Engineer: This site on the sulfur carrier protein from Tatumella mixes hydrophobic side chains and exposed strand backbone with a partly polar helix. How does one antibody Fv satisfy all three?

The target sequence is: MQIKVNDNVISVESSCPVNRLLHTLSVAVQGTALAVNERIIPASEWAGYRLQENDDVVIFQVIAGG

The starting Fv is: VH: QVQLVQSGAEVKKPGASVKVSCKASGYGVDEHKVNWVRQAPGQGLEWMGWIDAKLGLMNYAQKVQGRVTMTADTSTSTAYMDLRSLRSDDTAVYYCARTLSLGDAKFLDVWGQGTTVTVSS VL: DIVMTQTPLSLSVTPGQPASISCKSSQSVLDDDGNNQLYWYLQKPGQPPQLLIYKASERFSGVPDRFSGSGSGTDFTLKISRVEAEDVGIYYCMQDLEGTITFGQGTKVEIK

In silico complex, binder last:
Amino acid sequence: MQIKVNDNVISVESSCPVNRLLHTLSVAVQGTALAVNERIIPASEWAGYRLQENDDVVIFQVIAGG
Amino acid sequence: QVQLVQSGAEVKKPGASVKVSCKASGYGVDEHKVNWVRQAPGQGLEWMGWIDAKLGLMNYAQKVQGRVTMTADTSTSTAYMDLRSLRSDDTAVYYCARTLSLGDAKFLDVWGQGTTVTVSS
Amino acid sequence: DIVMTQTPLSLSVTPGQPASISCKSSQSVLDDDGNNQLYWYLQKPGQPPQLLIYKASERFSGVPDRFSGSGSGTDFTLKISRVEAEDVGIYYCMQDLEGTITFGQGTKVEIK
Repeated sequence: MQIKVNDNVISVESSCPVNRLLHTLSVAVQGTALAVNERIIPASEWAGYRLQENDDVVIFQVIAGG
Repeated sequence: QVQLVQSGAEVKKPGASVKVSCKASGYGVDEHKVNWVRQAPGQGLEWMGWIDAKLGLMNYAQKVQGRVTMTADTSTSTAYMDLRSLRSDDTAVYYCARTLSLGDAKFLDVWGQGTTVTVSS
Repeated sequence: DIVMTQTPLSLSVTPGQPASISCKSSQSVLDDDGNNQLYWYLQKPGQPPQLLIYKASERFSGVPDRFSGSGSGTDFTLKISRVEAEDVGIYYCMQDLEGTITFGQGTKVEIK
């Protein structure tokens, strides 16, 4: 299926959980925040949140300096 | 032919900053993550972080968090690593290396030639 | 994060003899797809590192078959069946499980 991540269309497996998306992108869990269709998904829910076709995912890093 | 070509050697004083460049040839710098890895004289490899220029995401090693900024310029196909507040133990050869992702495999397949940064008073 | 421990740190080998290097991770490097995110690199004198093995046991393109990797989870081995003069350098294991990379301390291999 196709989704959008930070304005880039990517292909993922059907019903891909958010934690698996982050693994595929090699994004560190610590210091990361994520929204799907303008709703923040808490890190505790990432393993259970299943992405859908054409979901708009925004990954951003909580400011920690750097 | 795919290459990473880095900027030349730098000599700095403690407290200064250094910015090392890494130009990608044969592909666009935003097509793959760029890692930065350093090696102090006589020491092992130490990963500093990566940048994903396509997604605008970075991940920095804890030891350099707060002192490093990694950027990329897609128009020149060049990645940069800016290390601030230099100290003598930052003396090292600094490498850039791309992560190539093919299917379920990922690996650091292409490395730059290295940039020697010397920090001395 | 994940600490990679290599043994030995130095190895002196008669040409044509086998060599074996151990790498132990502080946590499993097995991913959700069943792949060990474990890599072996060789740094020849005066050169940047070059990839030998990925996924613990897969030889990278152009790497001679005298190099083999094995292991799973936390315990990994690189073997060189017959050490040649061109194999001299420092060997590193590396993990890249969750977007944070760590290297072993390195194993210096030299010809005696």

Analyst: The structures, and every verdict on whether a mutation helps, hurts or changes nothing, come from computation rather than measurement. HC and LC mark the binder's heavy and light chains, each numbered sequentially, and residues without a chain label are the target's.

Engineer: Round 1 is HC M58→L, in CDR-H2. What happens?

Analyst: The methionine hydrogen-bonds through its backbone to Q61. By the model, the variant is about as likely to bind as the start, which remains the incumbent, our best design so far. Leucine keeps the bond, as expected of a main-chain contact.

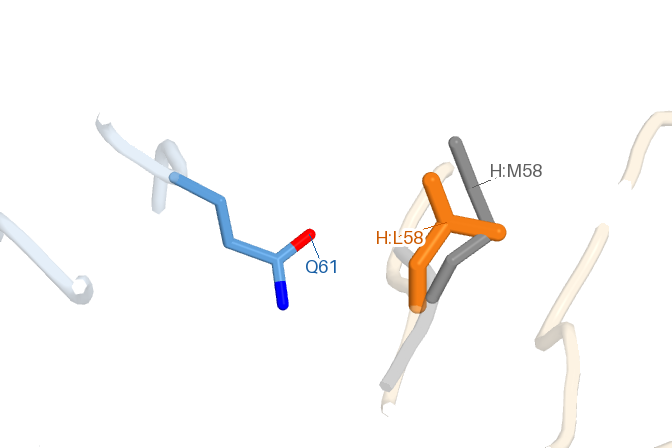
HC M58→L beside Q61, with the old side chain gray, the new one orange and target residues blue. Only one of the repeated predictions is pictured each time, with dashes for its possible hydrogen bonds; only those that persist from model to model count as bonds in the text.

Engineer: What about HC K106→H / LC D96→N?

Analyst: The CDR-H3 lysine hydrogen-bonds to S26, while the CDR-L3 aspartate has no stable contact. The model finds this pair more likely to bind, and it becomes the incumbent. Histidine bonds to the H23 backbone and rests against S26, which the asparagine grazes. Elsewhere, HC K33 gains packing with S26 and HC L57 with V27, while HC W50 loses it with S26 and HC L55 with N8 and L25. A compact polar ring may suit the helix end, but neither mutation is isolated.

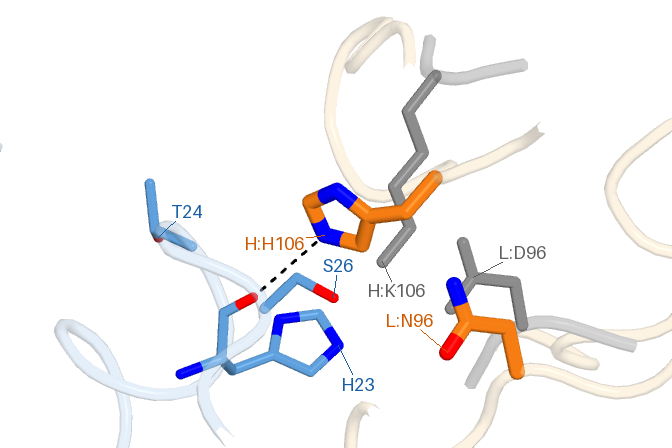
HC K106→H / LC D96→N with H23, T24 and S26.

Engineer: And HC L100→A, in CDR-H3?

Analyst: That leucine makes no lasting contact with the target. The predicted chance of binding hardly moves, so the incumbent stays. Alanine makes none either, suggesting that the position contributes little directly.

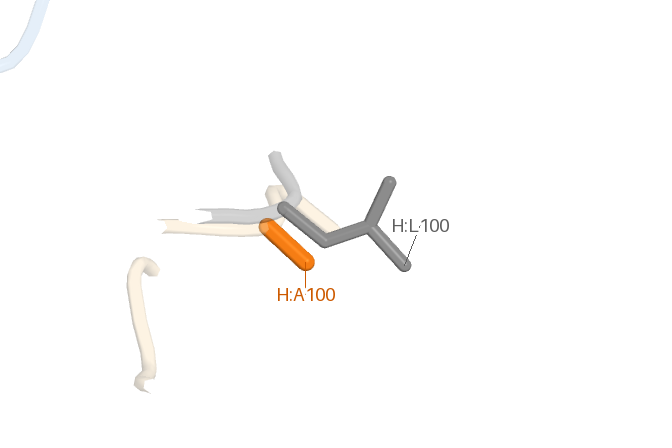
HC L100→A, with no target residue near enough to draw.

Engineer: How does LC G99→N fare?

Analyst: This CDR-L3 glycine just brushes S26 and A28. With asparagine, the design is far less likely to bind, by the model, and is dropped. No reliable pose emerges. Perhaps the loop needs glycine's backbone freedom, or has no room for a side chain.

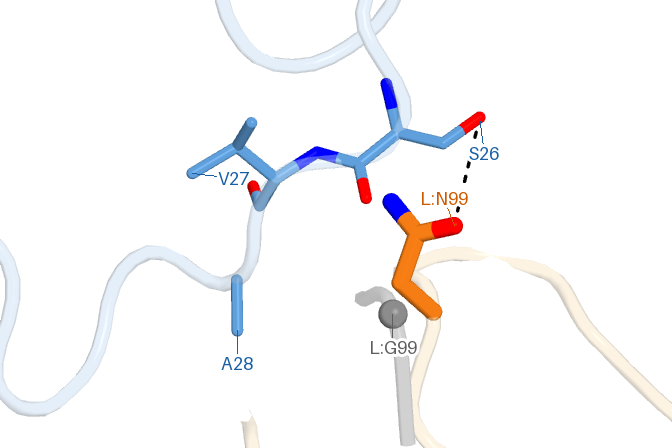
LC G99→N near S26, V27 and A28.

Engineer: Round 5 is HC L55→H / LC E98→W. What follows?

Analyst: The CDR-H2 leucine's backbone bonds to N6, and the CDR-L3 glutamate lightly touches V27, A28 and V29. Binding becomes much less likely in the model, and neither mutation is kept. The complex cannot be placed with confidence. A polar ring near hydrophobic V5 and L25 could be responsible, as could tryptophan's bulk.

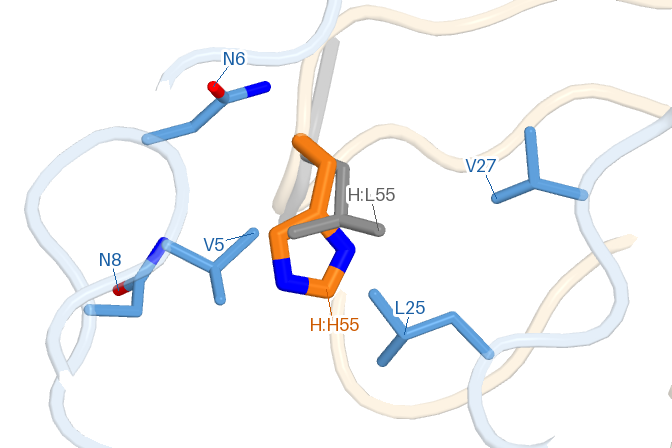
HC L55→H among V5, N6, N8, L25 and V27.

Engineer: What of HC M58→H / HC D104→S?

Analyst: The methionine has its backbone bond to Q61, and the CDR-H3 aspartate forms a salt bridge with R20. The model rates the pair about as likely to bind as the incumbent, which stands. Histidine retains the bond, serine only skims H23, and HC L55 regains packing with L25. The salt bridge looks dispensable, though compensation is possible.

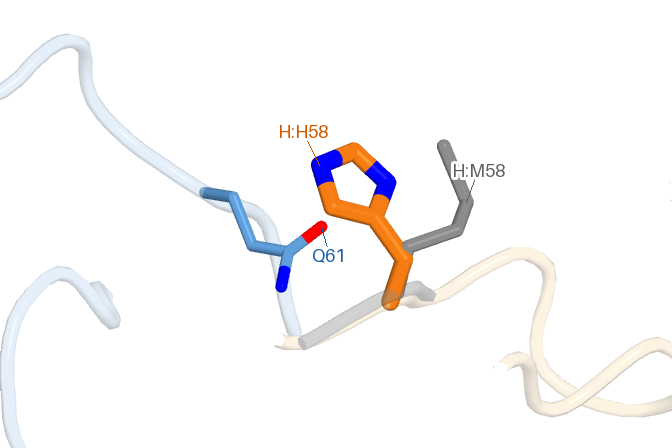
HC M58→H beside Q61.

Engineer: And HC K33→S / HC L55→P?

Analyst: The CDR-H1 lysine bonds to the L25 backbone and lies against S26, while the leucine's backbone bonds to N6. This variant is predicted to be far less likely to bind and is set aside. It has no dependable pose. Serine may fall short of L25, and proline removes a backbone NH and constrains the loop, so either could matter.

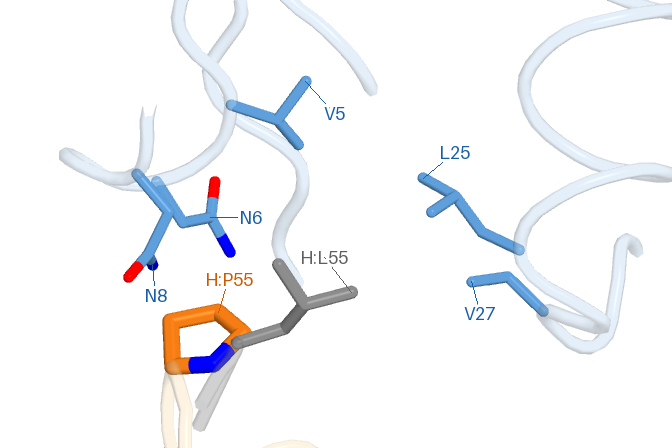
HC L55→P laid onto the incumbent's pose, near V5, N6, N8 and L25.

Engineer: What does HC L57→Y / LC G99→N do?

Analyst: The CDR-H2 leucine nestles against V27, I59 and Q61, and the glycine grazes S26 and A28. The modelled likelihood of binding falls sharply, leaving the incumbent in place. The new contacts are uncertain. Since LC G99→N does similar damage alone, tyrosine cannot be judged here.

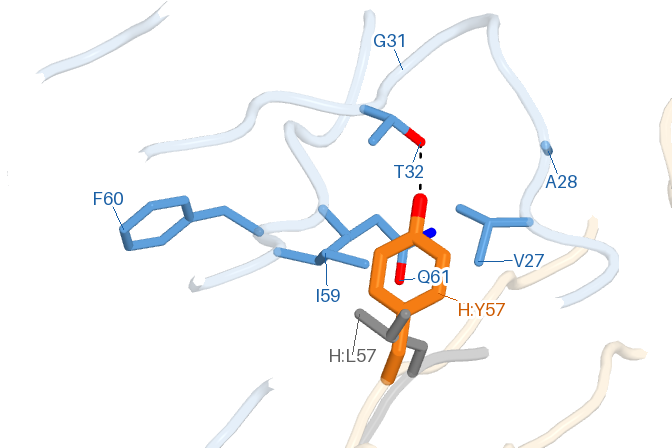
HC L57→Y with target residues including V27, I59, F60 and Q61.

Engineer: How about HC K54→N, in CDR-H2?

Analyst: The lysine packs against N8 and bonds to it through its own backbone. Asparagine leaves the design less likely to bind, by the model, so lysine stays. The bond survives but the packing goes, which suggests that the long side chain supplies useful surface.

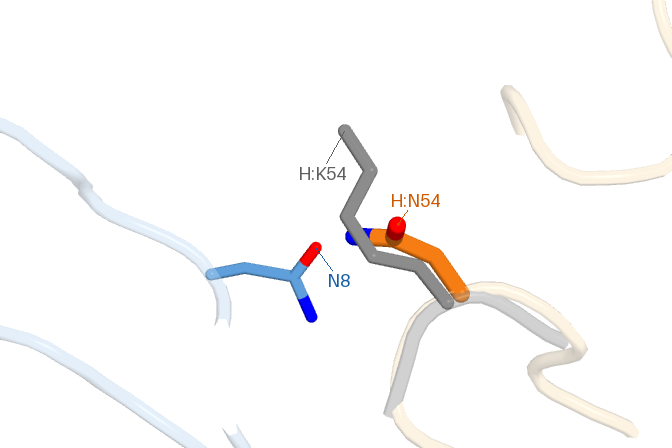
HC K54→N beside N8.

Engineer: Round 10 changes neighbours, HC L57→D / HC M58→Y. With what result?

Analyst: The leucine covers V27, I59 and Q61, and the methionine's backbone bonds to Q61. The model makes binding far less likely, and both mutations are discarded. There is no trustworthy pose to inspect. Burying a charge against hydrophobic residues is the likelier cause, since HC position 58 tolerates other replacements, but tyrosine is not tested alone.

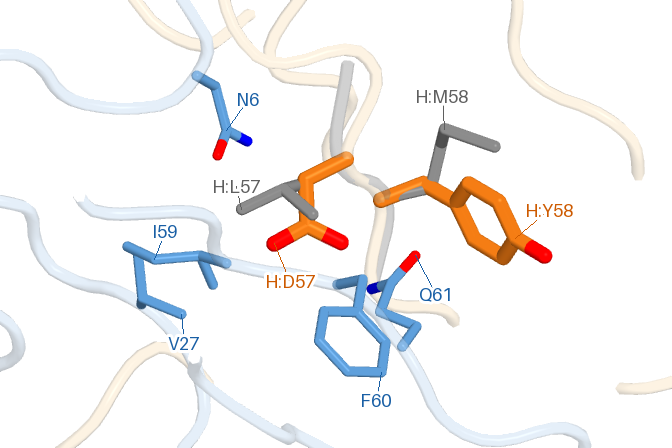
HC L57→D / HC M58→Y laid onto the incumbent's pose, near V27, I59 and Q61.

Engineer: And HC D104→Y?

Analyst: The aspartate pairs with R20. Predicted binding is about equally likely with tyrosine, and the incumbent holds. The ring makes only glancing contact with E13 and T24, again suggesting that this salt bridge adds little.

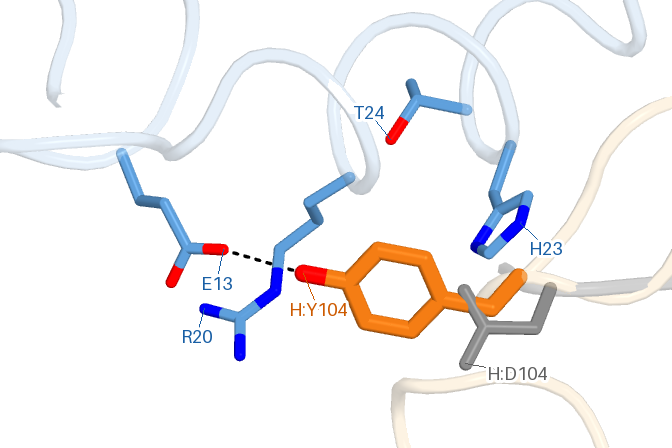
HC D104→Y with E13, R20, H23 and T24.

Engineer: What happens with HC M58→L / LC D31→E?

Analyst: The methionine bonds to Q61 through its backbone, and the CDR-L1 aspartate hydrogen-bonds to H23 and packs against it. Together the mutations make the design more likely to bind, by the model, and both join the incumbent. Those contacts persist, glutamate adds a salt bridge to R20, and HC H106 gains packing with T24. Glutamate's extra reach is the probable reason, as HC M58→L alone is neutral in the starting design.

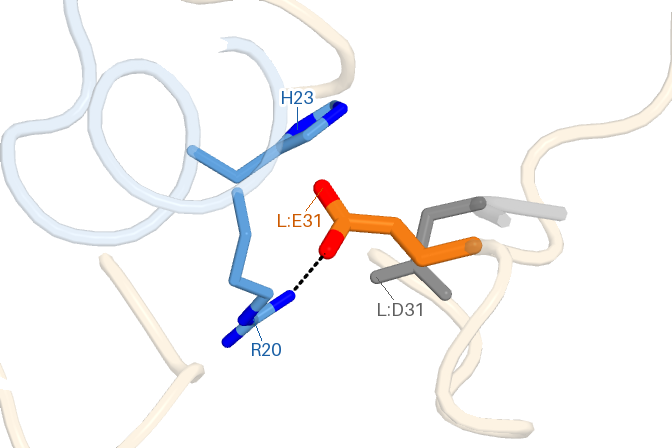
LC D31→E beside R20 and H23.

Engineer: How does HC L57→R compare?

Analyst: The leucine still sits against V27, I59 and Q61. The arginine variant is much less likely to bind in the prediction and is not kept. No convincing pose results. A long, charged side chain probably suits this largely hydrophobic patch poorly.

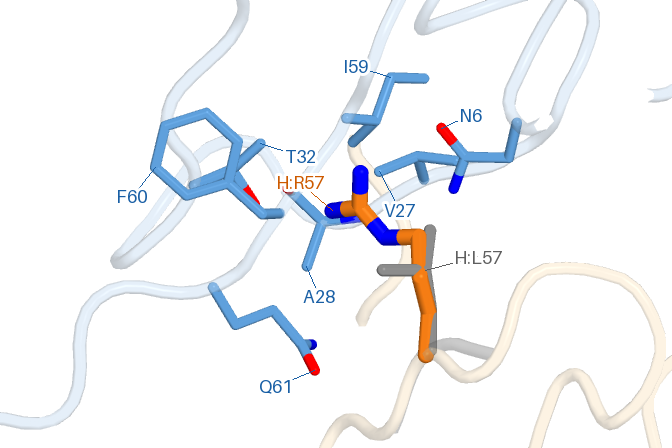
HC L57→R laid onto the incumbent's pose, near V27, I59, F60 and Q61.

Engineer: What does LC G99→N do in this incumbent?

Analyst: Here the glycine lightly touches S26, V27 and A28. Once more the model finds binding far less likely, and glycine stays. The pose is again unresolved, consistent with a local constraint that the intervening mutations do not relieve.

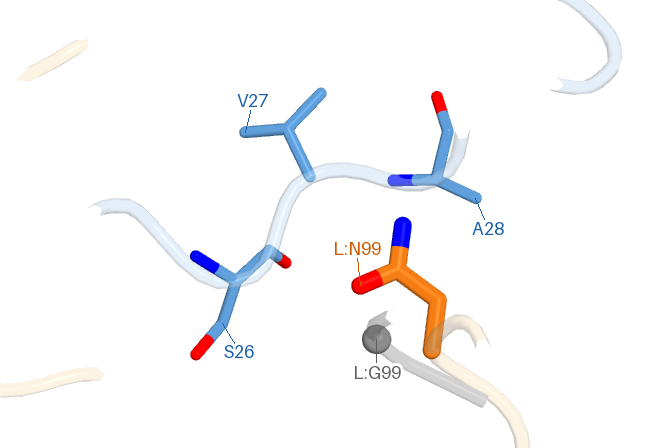
LC G99→N with S26, V27 and A28.

Engineer: And LC D33→F, in CDR-L1?

Analyst: The aspartate forms a salt bridge with R20. By the model, phenylalanine makes binding more likely, giving a new incumbent. Its ring lies against N19, R20 and H23, and LC E98 gains a backbone-to-backbone bond with V29. Covering the helix face may be worth more than an exposed ion pair that competes with water.

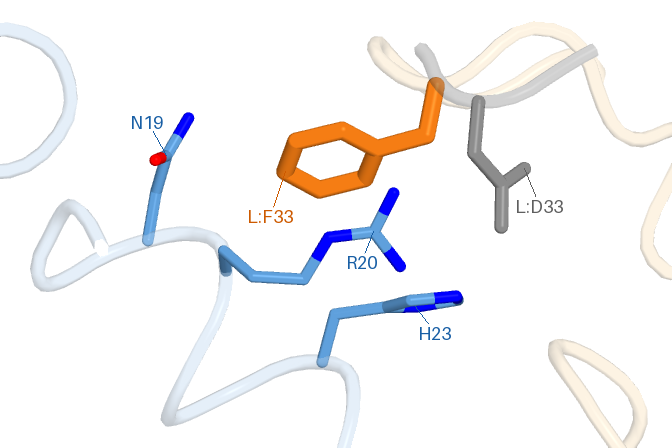
LC D33→F with N19, R20 and H23.

Engineer: What about HC K54→T / HC H106→N?

Analyst: The lysine has its backbone bond and packing with N8. The histidine bonds to the H23 backbone and contacts H23, T24 and S26. The pair comes out less likely to bind in the model and is dropped. Threonine keeps both N8 contacts, while asparagine keeps the bond but packs only against S26. At H23, HC D104 trades packing for a backbone bond and LC Q37 gains packing. Losing the ring's coverage may explain the decline, though threonine could contribute.

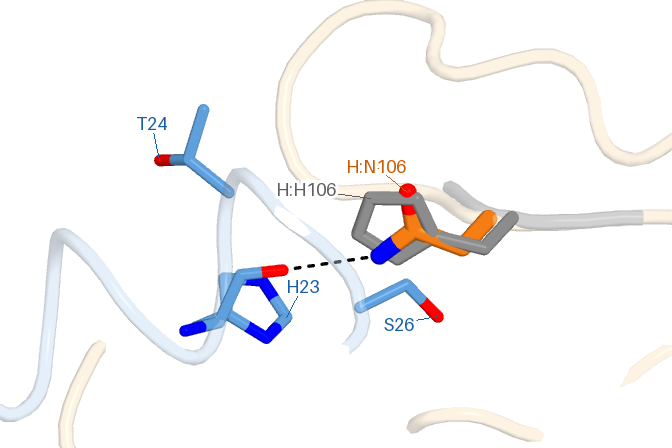
HC H106→N beside H23, T24 and S26.

Engineer: And HC K33→Q / HC L55→A?

Analyst: The lysine bonds to the L25 backbone and leans on S26. The leucine packs against V5 and L25, with its backbone bonded to N6. The model rates this variant far less likely to bind, so the incumbent stands. Glutamine keeps the L25 bond without the S26 packing, and alanine merely grazes V5, N6 and N8. HC K54 gains packing with I10 and LC E98 a backbone bond with A28, but packing is lost between HC L57 and Q61, HC N59 and A28, and LC E31 and H23. The interface seems to shift, and either mutation could be responsible.

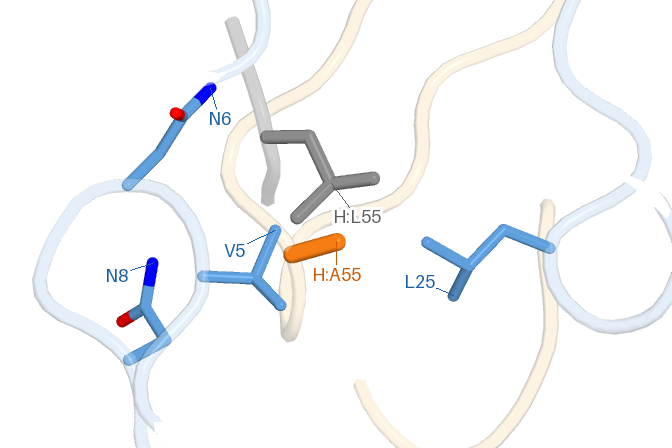
HC L55→A among V5, N6, N8 and L25.

Engineer: Which design is best overall?

Analyst: The incumbent from round 15, carrying HC M58→L / HC K106→H / LC D31→E / LC D33→F / LC D96→N. By the model, it is far more likely to bind than the start, and its interface is confidently predicted.

Its sequence is: VH: QVQLVQSGAEVKKPGASVKVSCKASGYGVDEHKVNWVRQAPGQGLEWMGWIDAKLGLLNYAQKVQGRVTMTADTSTSTAYMDLRSLRSDDTAVYYCARTLSLGDAHFLDVWGQGTTVTVSS VL: DIVMTQTPLSLSVTPGQPASISCKSSQSVLEDFGNNQLYWYLQKPGQPPQLLIYKASERFSGVPDRFSGSGSGTDFTLKISRVEAEDVGIYYCMQNLEGTITFGQGTKVEIK

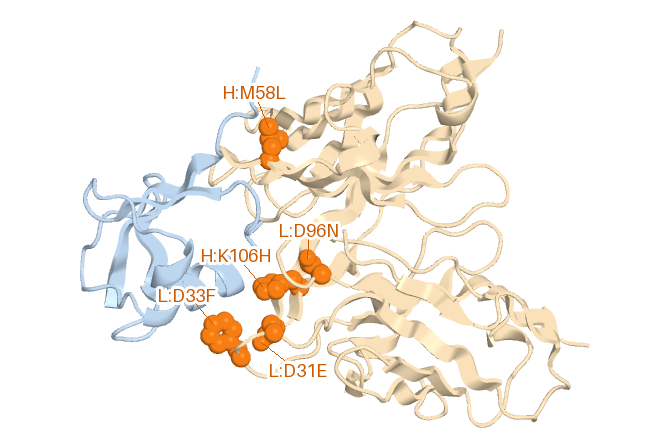
The whole final complex, with the target pale blue, the binder pale orange and side chains that differ from the start as orange spheres.

Engineer: So what does this target want from a binder?

Analyst: Along the strands, the predictions favor CDR-H2 backbone bonds to N6, N8 and Q61, supported by hydrophobic side chains: HC L55 against V5 and L25, and HC L57 against V27 and I59. Lysine is preferred at HC 54, beside N8, and HC K33 reaches the L25 backbone.

At the helix, they favor rings, with HC H106 and LC F33 covering the surface around H23, and LC E31 hydrogen-bonding to it. Individual salt bridges to R20 seem less important, and the one from LC E31 is absent from the best design. HC positions 58, 100 and 104 tolerate the replacements that can be judged.

The predictions argue against charge at HC 57 and against replacing LC G99, at least with asparagine. They also favor leaving HC K33 and HC L55 alone, although that evidence comes only from paired mutations.